Side-chain replacements in a minibinder against MjaVIP

The binder covers a mostly helical surface of MjaVIP, a putative type II restriction enzyme from Methanocaldococcus jannaschii. Phenylalanine, leucine, isoleucine and valine side chains form a nonpolar patch there, bordered by acidic and basic residues. Nothing here was tested in the laboratory: the structures and all changes in binding are computed predictions.

Target sequence: MLHFGGFIMEINHISKILEKEREEYIRNKVEEYLKQGFSKDDAVNKANQSWRTYIGHRIQDVIYNLLKKFLKDSGLKVTTDKALNNRNLPEELDKVKRLIAINYGEYLFLPDADVIVYKVENNDIKIIAIISVKNSFRERRFETTYWKLKLKESPVTSHIKVFLATPDKDNEISYKCPNGKPKKMRIILEYELDGIYFLKEDFEETEKAKHFGKIVEDIIEISKKL

Starting binder sequence: SDLERFAEQLIEFAEYLIRKAEEYLEQGMPKFAITWLELAVRFLQMALELARKNNLDELAERIEKLIERAKELIERAEKIKES

The two are predicted to dock like this:
């Protein structure tokens, strides 16, 4: 039962709180790279790249831990694509890996998912959802859509919900065009994916576009139908 | 109860945030630690509100101690930041 607007609001603010670290992080990284002998222009570029990796990992880690803690008592388990890429997988995670793998003939590949939600019933594993976490849409804008389409192609994976979680830092899909229409990227992502969950307040809610704090209830409801 | 379970989830998430902040303090990064601690306090205050409204006195006392600990860490981080 996630009934509090305060809970939703605080979760939506996680990305903004973490963004407060940006200036100090970049300043420290520029100094570090200058000490390593890089030019100022190179140091700034490297510091910005380092920040994008850093903040992306922080948001993913927070999302993973949030889902793990809030889904646990509903019998739902959470893992990551990083954990599934370890050499010595426990049997349970090895089954999860096989159940989300996409078949390319003799080869199996994992979708680029950041967080995977599943349940275990009598040693039977059912994949509920995968969540892709995007801080911005500078590159690989539709990678999540590609994985949704691939999962839809097989009856063994077609039930898997594919969600996008994003602060949409640069307002690339949360803001409308000047004429009041949604941006093309928003239209395509919302049409193809099972949901977009925003880590911000400033967007138009729809049936598929929601505040991130609502993702826990949605996953729990989906799991009851499977 | 569902309310007790939700309060426990808020507490567990806040404890995760506190552990991350402690890692930043160990690394000499007090500004980052304060950011994570302030977020943890917000989740603990939500849990405390739930506990008090539902007369869960033992849970409320536990949450109050966690909030005090988080605030002590903030004070420590502020002193490090200023030095």
């Amino acid at each position: 039962m996630l009934h509090f607007g305060g809970f939703i609001m605080e979760i939506n603010h996680i990305s903004k709180i973490l963004e407060k670290e940006r200036e100090e992080y970049i300043r420290n990284k520029v100094e570090e790279y200058l000490k390593q002998g890089f030019s100022k222009d190179d140091a700034v570029n490297k510091a910005n790249q380092s920040w994008r990796t850093y903040i992306g990992h922080r948001i993913q880690d927070v999302i993973y831990n949030l889902l793990k803690k809030f889904l646990k008592d509903s019998g739902l388990k959470v893992t990551t694509d990083k954990a599934l890429n370890n050499r010595n997988l426990p049997e349970e995670l090895d089954k999860v890996k096989r159940l989300i793998a996409i078949n390319y003939g003799e080869y199996l590949f994992l979708p680029d998912a950041d967080v995977i939600v599943y349940k275990v019933e009598n040693n039977d594993i059912k994949i509920i959802a995968i969540i892709s976490v995007k801080n911005s849409f500078r590159e690989r804008r539709f990678e999540t859509t590609y994985w949704k389409l691939k999962l839809k192609e097989s009856p063994v994976t077609s039930h898997i919900k594919v969600f996008l979680a994003t602060p949409d830092k640069d307002n690339e899909i949360s803001y409308k065009c000047p004429n009041g229409k949604p941006k093309k990227m928003r239209i395509i992502l919302e049409y193809e994916l099972d949901g977009i969950y925003f880590l911000k307040e400033d967007f138009e809610e729809t049936e598929k576009a929601k505040h991130f704090g609502k993702i826990v209830e949605d996953i729990i409801e989906i799991s009851k139908k499977l | 109860s569902d309310l007790e379970r939700f309060a426990e989830q808020l507490i567990e998430f806040a404890e995760y945030l506190i552990r991350k902040a402690e890692e930043y303090l160990e690394q000499g990064m007090p500004k980052f630690a304060i950011t994570w601690l302030e977020l943890a306090v917000r989740f603990l205050q939500m849990a405390l509100e739930l506990a008090r409204k539902n007369n869960l006195d033992e849970l409320a006392e536990r949450i109050e101690k966690l909030i005090e600990r988080a605030k002590e860490l903030i004070e420590r981080a502020e002193k490090i930041k200023e030095s």

The 83-residue binder meets this surface with two helices. Each mutant is made from, and compared with, the working design, meaning the best so far. Residues belong to the binder unless marked as the target's.

1. F6V probably decreases predicted affinity and is not kept. On helix 1, F6 rests against target L2, F4, F7 and F70, whereas valine only grazes the target's first three residues. Q9 and F13 also lose contacts with target F70. Valine seems too short to fill this aromatic cluster.

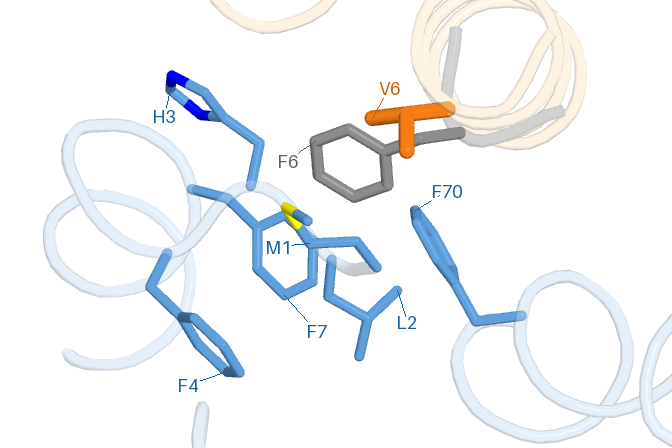
F6V near target L2, F4, F7 and F70, with the old side chain gray, the new one orange and target residues blue. Here and below, any dashes link polar atoms that lie close in one sampled model; only those that persist from model to model count as bonds in the text.

2. M29K is far superior by the score and gives the new working design. M29, in a loop, has no lasting contact with the target, but lysine forms a salt bridge with target E24. F32 also comes against that glutamate, and Y24 shifts a hydrogen bond from target Y54 to target E21. The charge pair plausibly anchors this edge of the interface, outweighing some lost packing at F6 and L39.

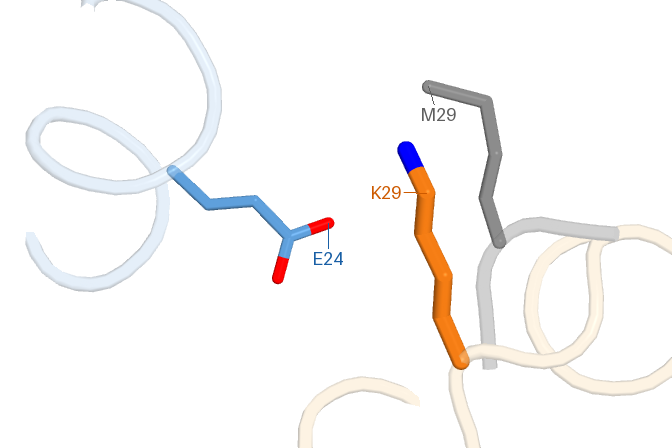
M29K beside target E24.

3. With Y16K, predicted affinity decreases sharply, and the tyrosine stays. Y16, on helix 1, hydrogen-bonds to target D61 and lies against target V62 and N65. The mutant cannot be placed reliably on the target. Lysine could in principle pair with the aspartate, but it presumably cannot replace the ring's broad packing surface.

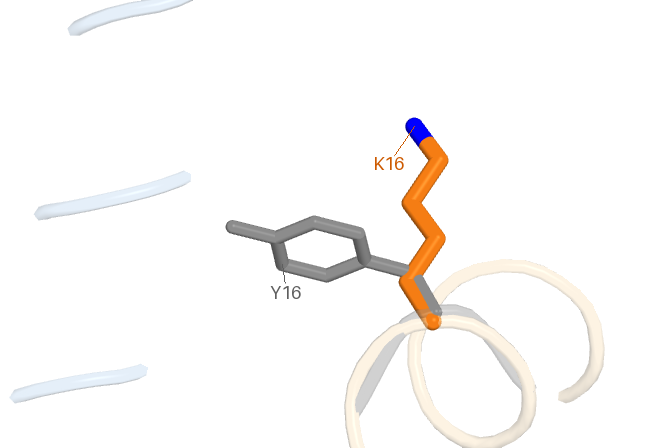
Y16K, with the old binder laid onto the new pose and no target residue near enough to draw.

4. R5N+L50T is inferior by the score and is set aside. On helix 1, asparagine touches target D73 as arginine did. On helix 2, L50 has no stable contact in the working design, and threonine only brushes target F4. F6 trades target F7 for target L2, while F13 and Y16 gain contacts. These mixed shifts do not show which replacement is responsible.

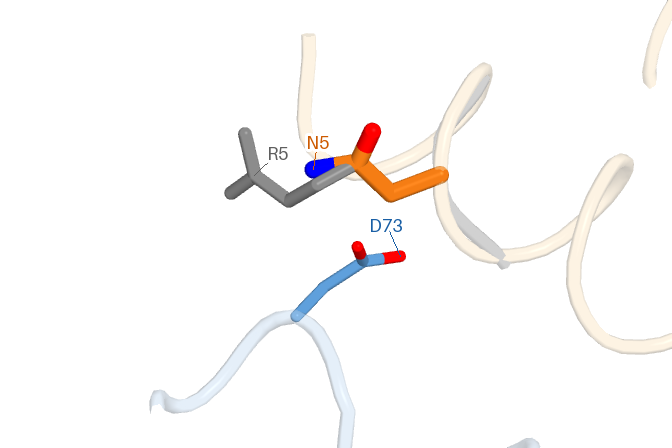
R5N beside target D73.

5. K20R+M46Y brings a large decrease in predicted affinity, and neither replacement is kept. On helix 1, arginine loses the salt bridge from K20 to target D61 while remaining near the like charge of target R58. On helix 2, tyrosine keeps methionine's contacts with target G6 and F7, leaves target E10, and hydrogen-bonds to the backbone of target H3. The lost charge pair, the bulkier ring or both may be to blame.

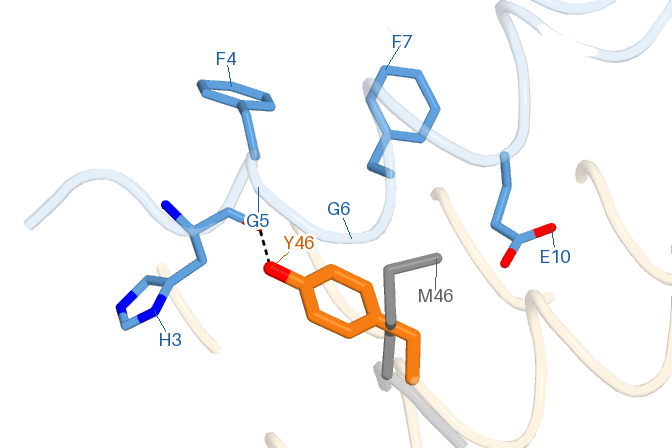
M46Y among target H3, G6, F7 and E10.

6. Q9F is far inferior by the score and is discarded. Q9, on helix 1, lies against target F70 and hydrogen-bonds to its backbone. The mutant has no dependable binding geometry. Phenylalanine might seem a natural partner for another ring, but its side chain cannot make that hydrogen bond and may be too bulky here.

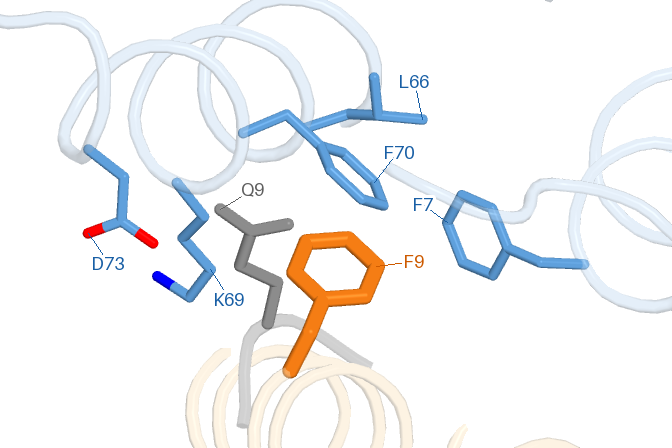
Q9F near target K69, F70 and D73.

7. Predicted affinity increases with R5K+T35E, and both replacements enter the working design. Lysine preserves the contact with target D73. On helix 2, glutamate retains threonine's packing against target I17 and adds a salt bridge to target K20. That bridge is an attractive explanation, although the two replacements are not tested separately.

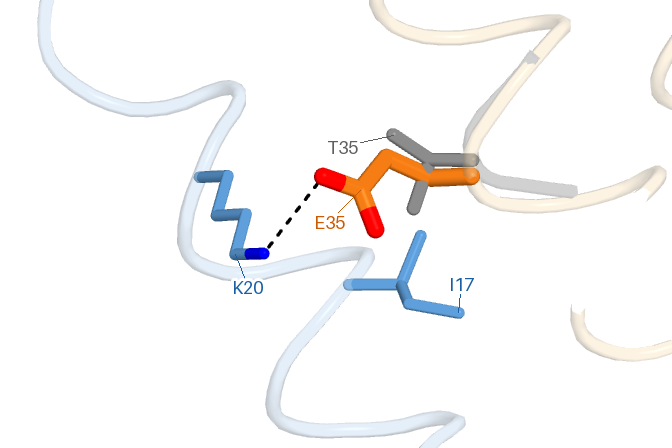
T35E beside target I17 and K20.

8. K5R+F32Q is far inferior by the score, so the working design stands. Beforehand, K5 touches target D73, and F32 on helix 2 lies across target E21 and E24; afterward, the binder's placement is uncertain. Glutamine may cover the carbon stems of these glutamates less well than a ring does, but its effect cannot be separated from that of restoring arginine.

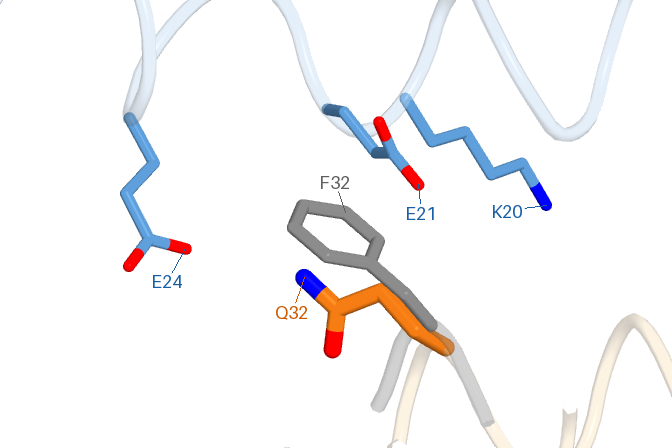
F32Q near target K20, E21 and E24.

9. W36M greatly decreases predicted affinity and is dropped. From helix 2, W36 reaches target I17, L18 and V62, and no convincing complex is predicted without it. Methionine is also nonpolar, which suggests that this site needs the size and rigidity of the indole ring too.

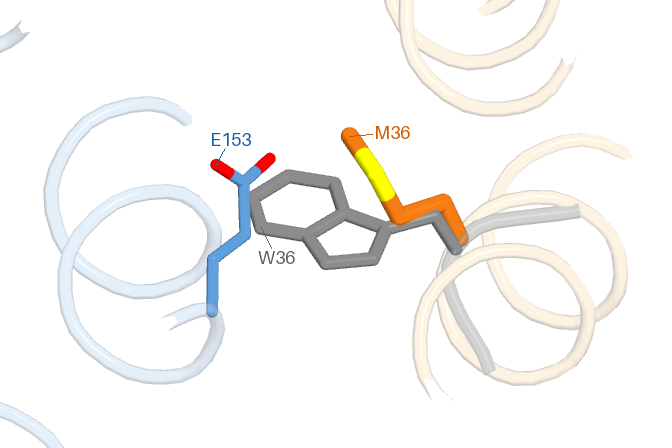
W36M, with the old binder laid onto the new pose and target E153 drawn.

10. For K5R+Y24K, predicted affinity decreases steeply, and the pair is not kept. In the working design, K5 meets target D73, while Y24 on helix 1 rests on target E21 and hydrogen-bonds to target E21 and R58. The mutant has no trustworthy pose, so its contacts cannot assign the loss to either replacement.

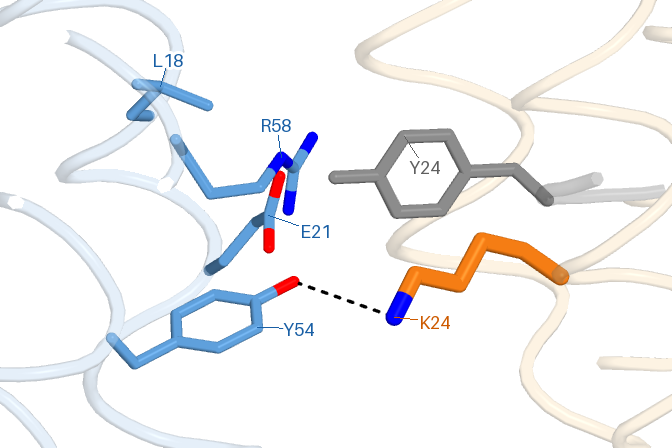
Y24K near target L18, E21, Y54 and R58.

11. K20L is superior by the score and is carried forward. K20 pairs with target D61 but also sits near the positive charge of target R58. Leucine touches target R58 and V62 only lightly. Y16 loses its hydrogen bond to target D61, W36 shifts from target V62 to target I14, and Q9 gains target K69. Relief of charge repulsion may be worth more than the lost polar bonds.

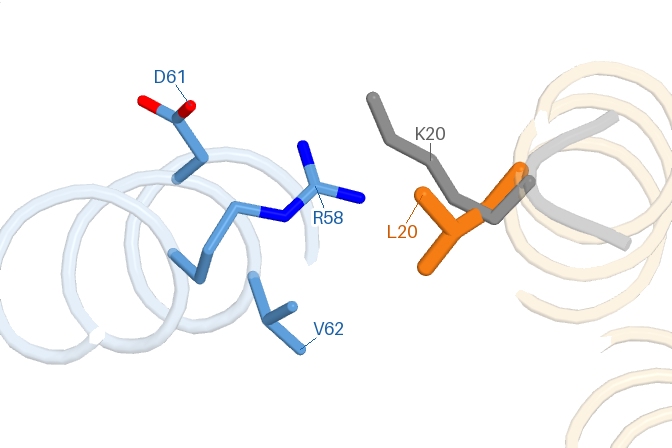
K20L beside target R58, D61 and V62.

12. Y24M is slightly inferior by the score, and tyrosine is retained. Methionine only skims target E21 and R58, giving up tyrosine's hydrogen bonds to both. Y16 regains its bond to target D61, which may soften the loss.

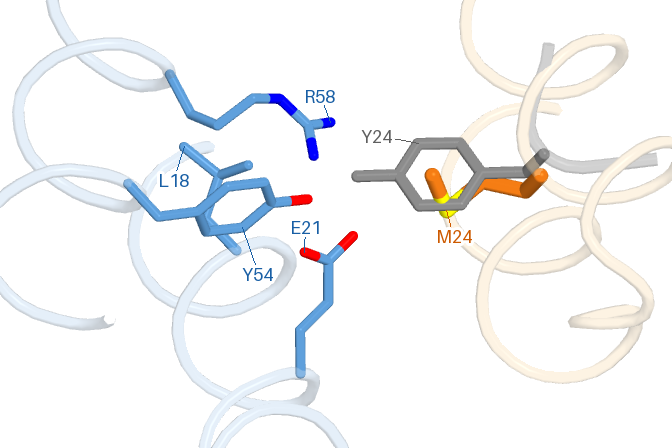
Y24M near target L18, E21, Y54 and R58.

13. Y24K alone leaves predicted affinity about unchanged, and the working design stays. Lysine exchanges tyrosine's contacts for a salt bridge to target E21 and a hydrogen bond to target Y54. These may be offset by its nearness to target R58 and the loss of Q9's bond to the target backbone. The contrast with mutant 10 could reflect either K5R or the positive K20 still present there.

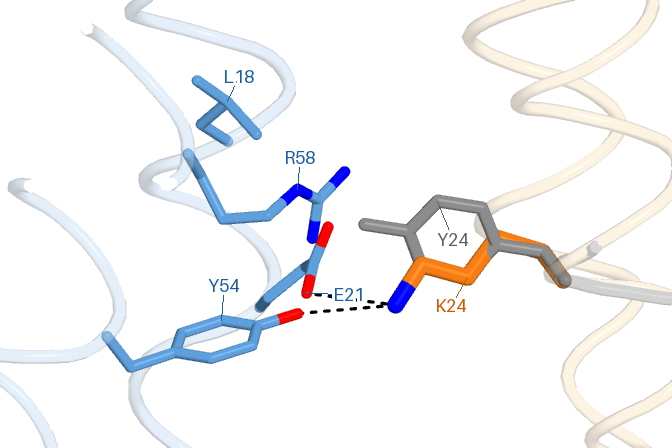
Y24K among target L18, E21, Y54 and R58.

14. L39K is far inferior by the score and is not adopted. L39, on helix 2, fits against target E10 and I17, whereas the mutant finds no well-defined position. Despite the nearby glutamate, lysine probably puts a charge where nonpolar packing is needed.

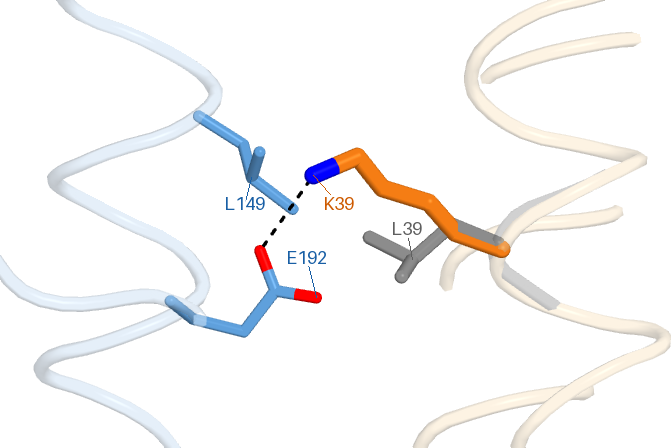
L39K, with the old binder laid onto the new pose and target L149 and E192 drawn.

The best design is mutant 11, which carries R5K+K20L+M29K+T35E. It is far superior to the start by the score, and its interface is predicted with confidence.

Final binder sequence: SDLEKFAEQLIEFAEYLIRLAEEYLEQGKPKFAIEWLELAVRFLQMALELARKNNLDELAERIEKLIERAKELIERAEKIKES

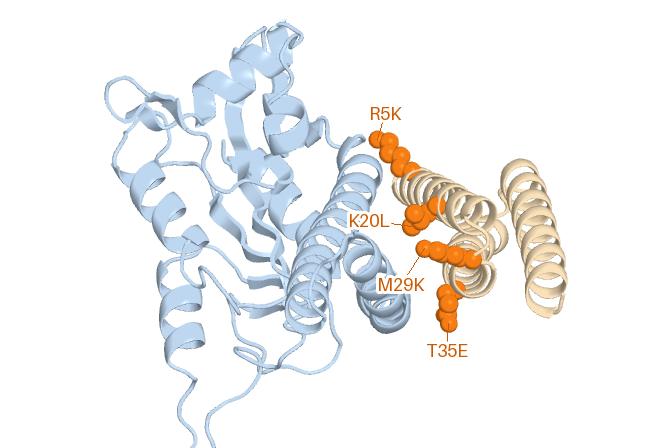
The final complex, with the target pale blue, the binder pale orange and side chains that differ from the start as orange spheres.

Against this target, the predictions favor a core of large nonpolar and aromatic side chains. On helix 1, F6, L10, F13 and Y16 together cover target F7, V62, L66 and F70, and Q9 supplies a hydrogen bond to the target backbone. On helix 2, W36 and L39 cover the region around target I17, flanked by F32, F43 and M46. Single replacements support keeping Q9, Y16, W36, L39 and probably F6; the case for the others rests on contacts or paired replacements.

At the rim, the predictions favor lysine at position 29, near target E24, although that salt bridge is not evident in the final complex. They also favor glutamate at 35 opposite target K20, introduced together with lysine at 5, and uncharged leucine at 20 beside target R58. With that leucine present, position 24 accepts tyrosine or lysine about equally. The changes to avoid are shrinking the core aromatics, putting lysine at packing positions 16 or 39, and exchanging Q9 for a bulky ring.